The site on the HMA domain-containing protein from Colwellia poses a mixed chemical problem. An exposed β-strand edge offers backbone amides and carbonyls that need hydrogen-bonding partners, while the helical surface beside it mixes aromatic, polar and acidic side chains. The binder, a nanobody, has to suit both at once. None of these nanobodies has been made or assayed; every structure and binding effect is a prediction.

Target sequence: MSTEIEITVGIFKCQSDQEIFYQRLSEVTGIAKIVHSENRVQIWVNDKQSPQAFKDVSALCDIWHLSFRIIS

Starting nanobody: QVQLVESGGGSVQAGGSLRLSCAASGKPLSRMIVGWFRQAPGKEREGVAALVALLFYEYYADSVKGRFTVSLDNAKNTVYLQMNSLKPEDTALYYCAARGITYNLQVPASRFAYWGQGTQVTVSA

Predicted complex (target, then binder):
């Protein structure tokens, strides 16, 4: 069973900020899938890593001042 | 270097499903950005979906999100586009395209290096 996190992404200040964000996101242990459409990014996290992955994603969102919510 | 061959197109009634295949030779698609594009007659080519398997990343245009799913079969070096709940508006020539990985994941068509020849999808009302 996977936990879903939804991030609302705004307009990144520049292309390098966007690249760094997705690079860091892809490096979070426990992410199974990142699904991007328009200004929404949905993240599926493996059950075994859910608590740590949630902390890591939440920290990333805080750095870029992005809102997010848990869906499950 | 990389050759891409699409297949799986055809005619289907609205509400139906089709699965497109993009088989590659040369380089593993698991280490590339793979995009699906479509072009209807008289319209500009538009990005439909993309997969960056190494980064666990999928992209979908809003018009197809929830209906289309991209996936990779690593053993066959083939990317699929599963198209469900098809609408007449999905009628188009569908292309797969590939390029090397970059973290600039919003890649326009002009930045893709390898292209298939396309497969026609026709959805009748």
């Amino acid at each position: 069973m996977s936990t879903e996190i939804e991030i609302t992404v705004g307009i990144f200040k520049c292309q390098s900020d966007q690249e760094i964000f997705y690079q860091r996101l892809s490096e979070v242990t426990g992410i199974a899938k990142i699904v991007h459409s328009e200004n929404r990014v949905q993240i599926w996290v493996n059950d075994k890593q859910s608590p740590q992955a949630f902390k890591d994603v939440s920290a990333l969102c805080d750095i870029w001042h992005l809102s997010f919510r848990i869906i499950s | 270097q990389v050759q891409l061959v699409e297949s799986g197109g055809g005619s289907v009634q609205a509400g139906g499903s089709l699965r497109l295949s993009c088989a590659a030779s040369g380089k593993p698609l698991s280490r590339m950005i793979v995009g699906w594009f479509r072009q209807a007659p008289g319209k500009e080519r538009e990005g439909v979906a993309a997969l960056v398997a190494l980064l666990f990343y999928e992209y979908y245009a809003d018009s197809v999100k929830g209906r289309f799913t991209v996936s990779l079969d690593n053993a066959k070096n083939t990317v699929y586009l599963q198209m469900n709940s098809l609408k007449p508006e999905d009628t188009a020539l569908y292309y797969c395209a590939a390029r090397g990985i970059t973290y600039n994941l919003q890649v326009p068509a002009s930045r893709f290096a390898y292209w298939g020849q396309g497969t026609q999808v026709t959805v009748s009302a």

Numbering runs sequentially along each chain and follows no antibody scheme. In the starting model, nanobody CDR2 and the framework just after it lie along the target strand, with F56, E58 and Y60 pairing backbone to backbone with target I34 and H36. CDR3 residues Y103, N104 and L105 cover target Q15, E19, Y22 and Q23. Mutations always refer to the nanobody, and each mutant is compared with the parent sequence, meaning the best design so far.

The first mutant carries L55I and F56N in CDR2, and predicted affinity decreases sharply. In the parent sequence, L55 touches target S26, while F56 rests on target A32 and makes a backbone hydrogen bond to I34. The mutant cannot be placed reliably on the target, so its contacts are unknown, and the loss cannot be assigned to either mutation.

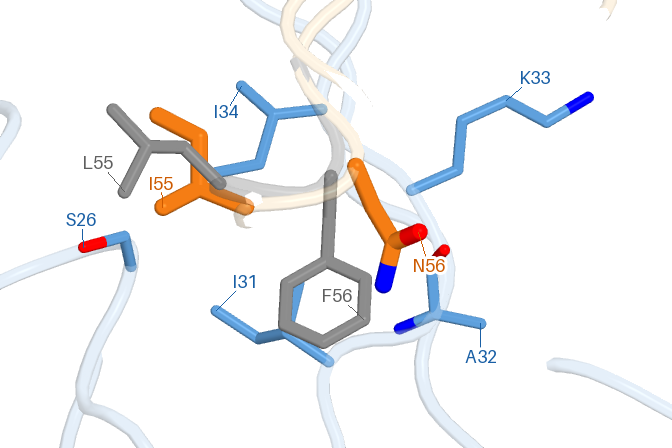
L55I and F56N overlaid on the parent pose near target S26, A32 and I34, with old side chains gray, new ones orange and target residues blue. The close-ups each come from a single predicted structure, whose polar contacts are dashed; a bond that most other predictions lack is treated as absent in the text.

Y59I alone gives a far poorer predicted binder. This CDR2 tyrosine lies against target H36, and with isoleucine the model finds no convincing binding mode. A flat aromatic ring can offer an imidazole a broad face, which a shorter, branched aliphatic group probably cannot match. The tyrosine may also help shape the nanobody's own surface.

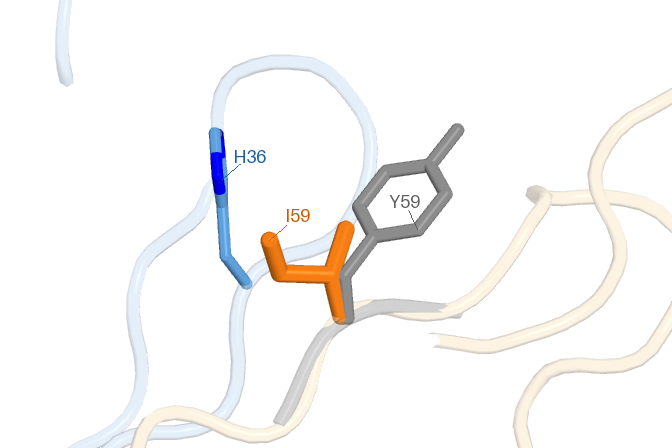
Y59I overlaid on the parent pose beside target H36.

With L54R and F56N in CDR2 and I101F and A113D in CDR3, predicted affinity increases. N56 gives up the phenyl ring's contact with target A32 but keeps the backbone bond to I34, which needs no particular side chain. The other positions make no consistent contact with the target before or after, so the contacts do not explain the gain. F56N is evidently tolerable in this company. All four mutations enter the parent sequence.

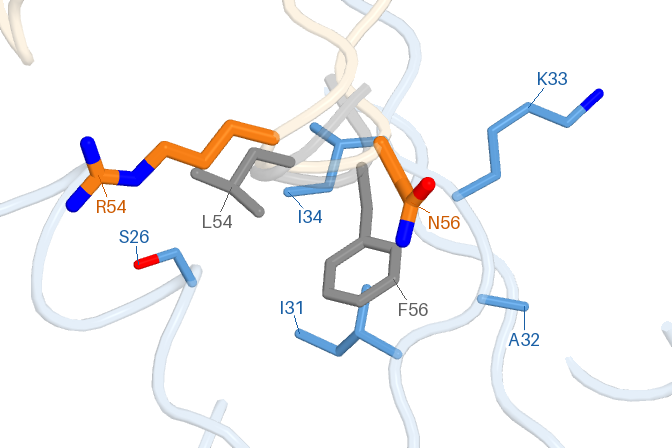
F56N and L54R, with target S26, I31, A32, K33 and I34.

Next come N56Q, E58H, Y103L and N104T, and the result is a much poorer predicted binder. In the parent sequence, E58 lies against target K33 and pairs through its backbone with I34 and H36. Y103 spans target E19, Y22 and Q23, and N104 hydrogen-bonds to Q15. No dependable complex emerges for the mutant. Removing the acid beside a lysine and the ring over the helix could each be costly, but their effects are not separated.

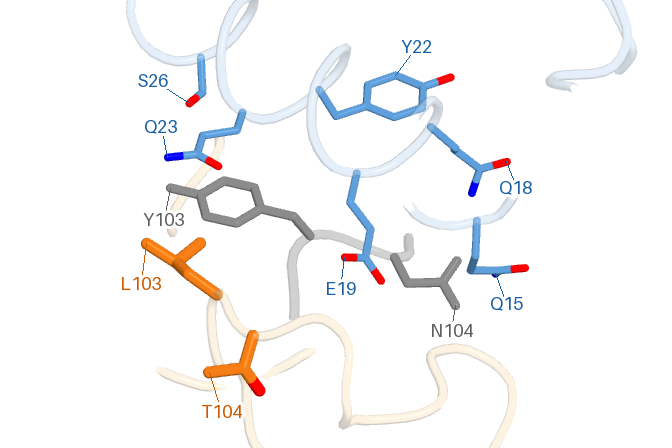
Y103L and N104T overlaid on the parent pose near target Q15, E19, Y22 and Q23.

Predicted affinity decreases steeply for the combination E58N, Y59D, N104S and L105N, whose position on the target is unresolved. Small polar groups replace the ring against target H36 and the leucine against target Y22, while the residues facing K33 and Q15 are shortened. Lost nonpolar surface is a plausible cause, and the Y59I result makes position 59 a particular suspect.

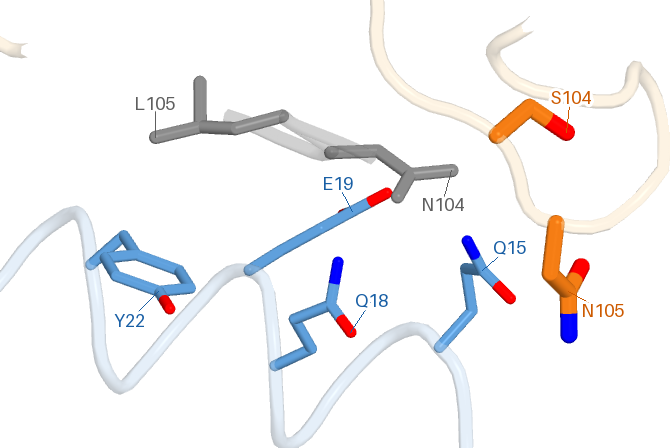
L105N and N104S overlaid on the parent pose near target Q15, Q18, E19 and Y22.

The mutant with M32L, N56G, Q106R and P108T leaves predicted affinity essentially unchanged. G56 retains the backbone bond to target I34 with no side chain at all. In CDR3, R106 hydrogen-bonds to target Q15, whereas Q106 rests against H36. Position 32 in CDR1 and position 108 in CDR3 stay clear of the target. Positions 56 and 106 appear accommodating, although gains and losses might be cancelling. The parent sequence is kept.

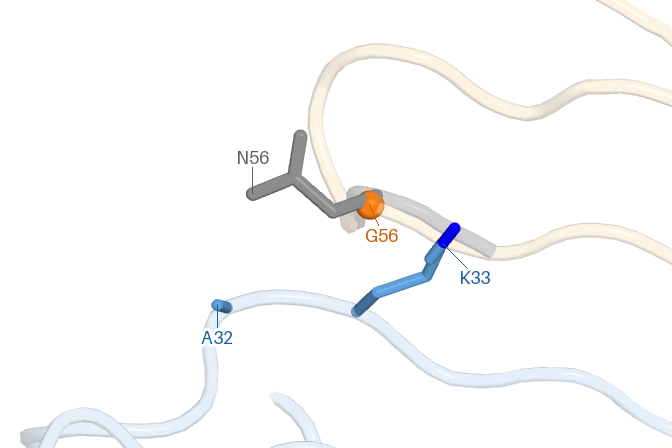
N56G beside target A32 and K33.

L55I, E58D, Y103N and N104M together make a far poorer predicted binder, with no trustworthy docked structure. Aspartate keeps the charge of E58 but has less reach toward target K33. Asparagine cannot cover the helix as Y103 does, and methionine lacks the amide that N104 offers target Q15. Any of these could contribute, and the role of L55I, next to target S26, cannot be read from this mixture.

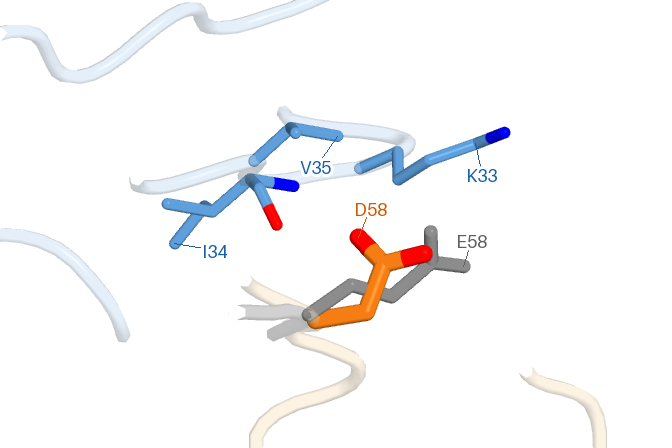
E58D overlaid on the parent pose beside target K33, I34 and V35.

For N56S, Y59D, Y103F and L105P, predicted affinity decreases by a wide margin, and the binding geometry is uncertain. The ring against target H36 is again gone. Proline removes the leucine that meets target Y22 and restricts the CDR3 backbone. Y103F deletes only a hydroxyl, but amid such drastic changes it says little about whether that hydroxyl matters.

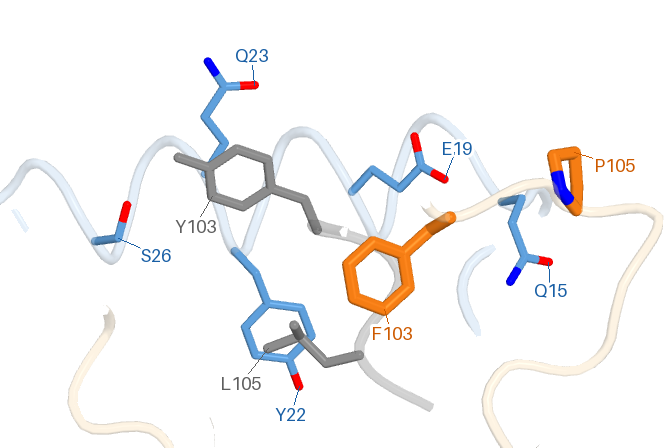
Y103F and L105P overlaid on the parent pose near target E19, Y22, Q23 and S26.

Pairing N56L with Y59I also yields a much poorer predicted binder that the model cannot dock with confidence. Leucine could in principle keep the backbone bond from position 56 to target I34. Y59I, which removes the ring beside target H36, is enough to undo the starting design and is the likelier cause here.

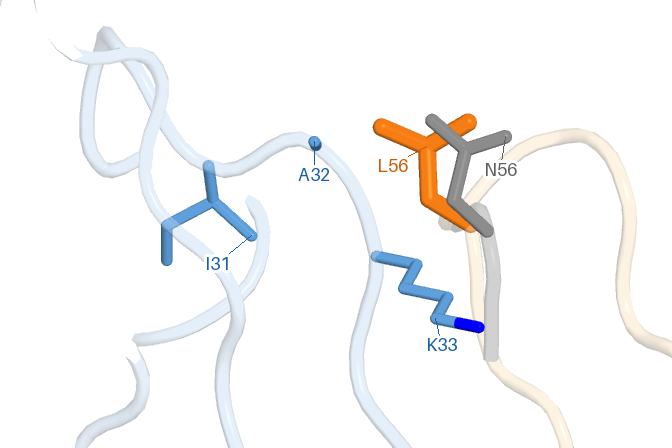
N56L near target I31, A32 and K33.

The mutations L55I and G100E increase predicted affinity. I55 touches target S26 just as leucine does, and CDR3 position 100 has no lasting target contact as either residue. The contacts leave the gain unexplained, though replacing a glycine might stiffen the loop. Both mutations are carried forward. The parent sequence now contains L55I and F56N, the very pair that fares so badly in the first mutant, so their effect depends on the surrounding sequence.

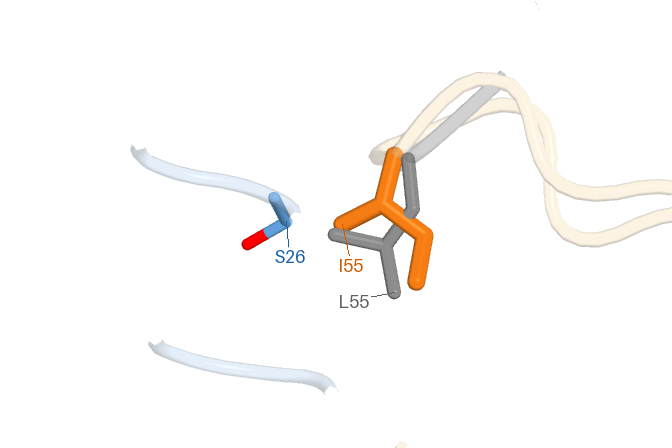
L55I beside target S26.

P108T on its own produces a better predicted binder and joins the parent sequence. Neither proline nor threonine engages the target from this CDR3 position, but other contacts shift. Nanobody Y103 gains a hydrogen bond to target S26, N56 settles against target A32, and Q106 leaves target H36 to hydrogen-bond with Q15. Releasing proline's backbone constraint may let the loop fit the helix more closely. The earlier four-mutation set containing P108T is neutral, so the benefit may be masked there or may need the newer background.

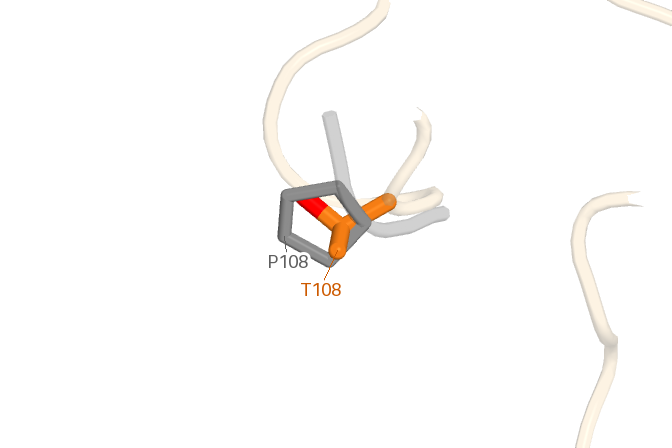
P108T, with no target residue near enough to be drawn.

A109P with S110E makes no appreciable difference to predicted affinity. Both positions are in CDR3 and stay off the target before and after mutation. This stretch seems to accept a proline and an acid without benefiting from them, and neither is retained.

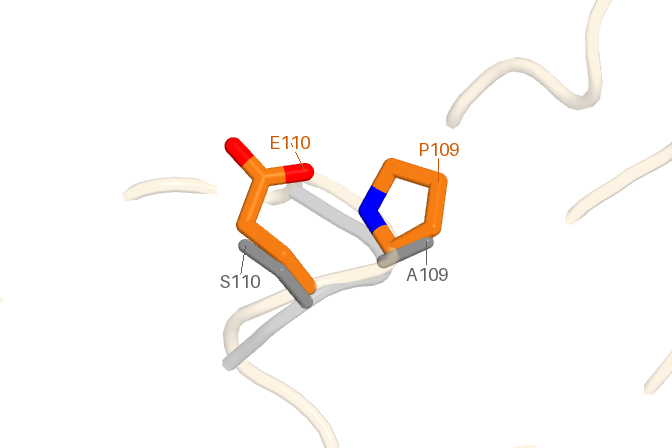
A109P and S110E, with no target residue in drawing range.

A large decrease in predicted affinity follows I55L, N56L, Y57N and Y103D, and no reliable complex remains. In the parent sequence, CDR2 residue Y57 bridges helix and strand, touching target Y22, I34 and H36 and hydrogen-bonding to H36. Asparagine is probably too small for that space. Y103D removes a second ring and would bring a negative charge near target E19. These look more disruptive than the changes facing target S26 and A32, though none is isolated.

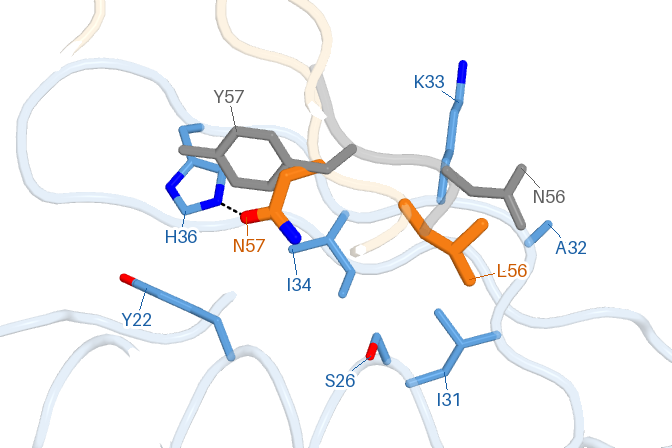
Y57N and N56L with target Y22, S26, A32, I34 and H36.

The mutant combining N56L, Y59P, L105I and Q106S is a far poorer predicted binder, without a well-defined pose. Proline takes away the ring at target H36 and could distort the strand between E58 and Y60, both of which pair with the target backbone. The other mutations alter residues facing target A32, Y22 and Q15, and their share of the loss is unknown.

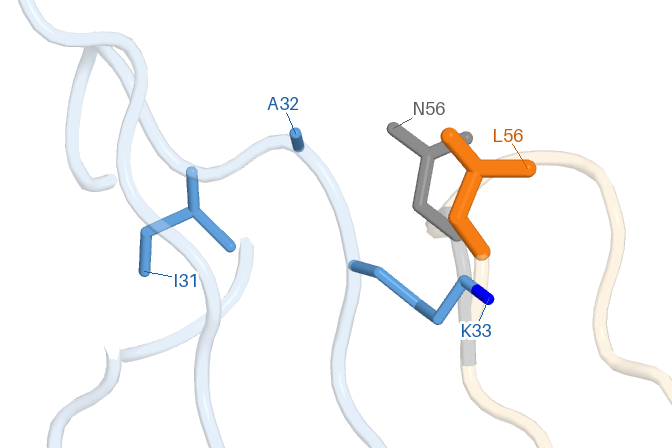
N56L overlaid on the parent pose near target I31, A32 and K33.

Predicted affinity holds roughly level with A53S in CDR2 and T102S in CDR3. Neither the old nor the new residues make persistent target contacts, which fits a neutral outcome for such small changes. The parent sequence stands.

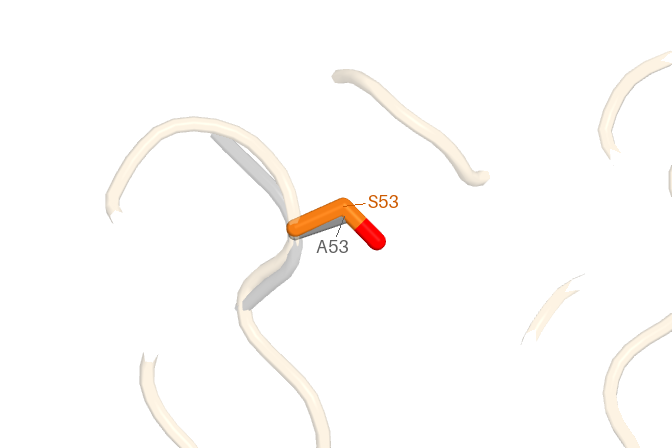
A53S, with no target residue close enough to appear.

The single mutation Y57L decreases predicted affinity. Leucine still reaches target Y22 and I34, but loses both the contact and the hydrogen bond with H36. Nearby, nanobody Y59 gains contact with target S37 and K65 hydrogen-bonds to it, while Y60 loses its backbone bond to S37 and N56 comes away from A32. A nonpolar side chain thus seems to do part of the job, with tyrosine's length and hydroxyl probably needed to engage the histidine too.

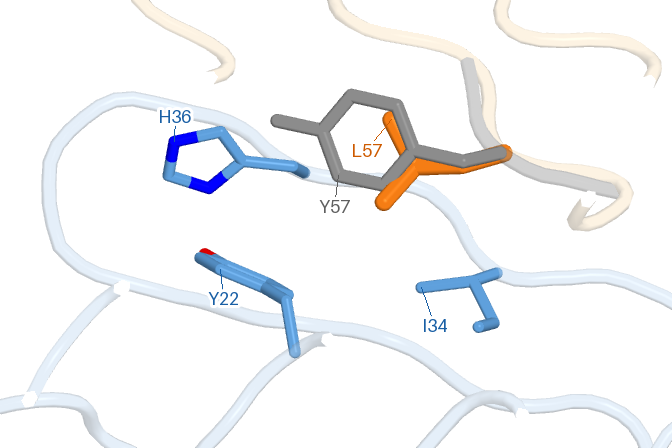
Y57L among target Y22, I34 and H36.

With N56Y, Y57S, Y103N and N104S, predicted affinity decreases greatly and the model gives no credible placement. Both tyrosines that meet target Y22 become small polar residues, and the amide bonded to target Q15 is lost. A new ring at position 56, by target A32, does not make up for the other changes. The result is consistent with Y57L, although position 57 cannot take all the blame.

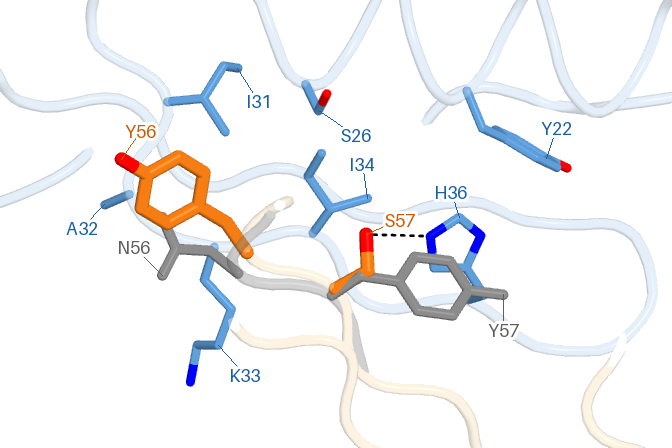
N56Y and Y57S with target Y22, A32, K33, I34 and H36.

The best design overall is the P108T mutant, which carries L54R, L55I, F56N, G100E, I101F, P108T and A113D relative to the start. It is a far better predicted binder than the starting nanobody, although its modelled interface is only moderately certain.

Final nanobody: QVQLVESGGGSVQAGGSLRLSCAASGKPLSRMIVGWFRQAPGKEREGVAALVARINYEYYADSVKGRFTVSLDNAKNTVYLQMNSLKPEDTALYYCAAREFTYNLQVTASRFDYWGQGTQVTVSA

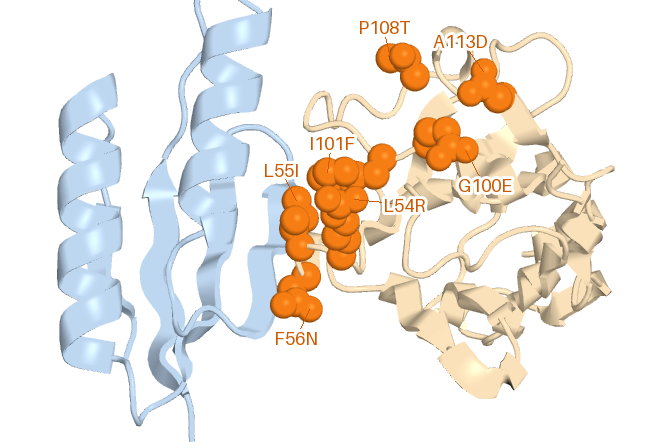
The whole final complex, with the target pale blue, the nanobody pale orange and side chains that differ from the start as orange spheres.

The predictions favor a binder that pairs with the target's strand edge at I34 and H36 through the backbones of positions 56, 58 and 60, and keeps tyrosines at 57 and 59 around target H36. Those tyrosines have the clearest support, since single replacements of each lower predicted affinity. Position 56 can be small, and 55 takes a branched aliphatic residue against target S26. Glutamate suits 58, where the final model shows a salt bridge to target K33. On the helical side, the models favor tyrosine at 103, leucine at 105 against target Y22, and hydrogen-bonding groups at 104 and 106 for target Q15. The preferences at 58 and 103 to 106 rest only on combined mutations. Framework Y60 and K65, which touch target V35, S37 and Q42, are never varied, nor is D62, which sits close to the like charge of target E38.

The changes to avoid are aliphatic or small polar replacements for the interface tyrosines, proline in the pairing strand, and replacing several contact residues at once. Every predicted gain here includes a mutation that does not itself touch the target, so the models favor keeping the contact core and tuning the loop residues around it, as with threonine at 108.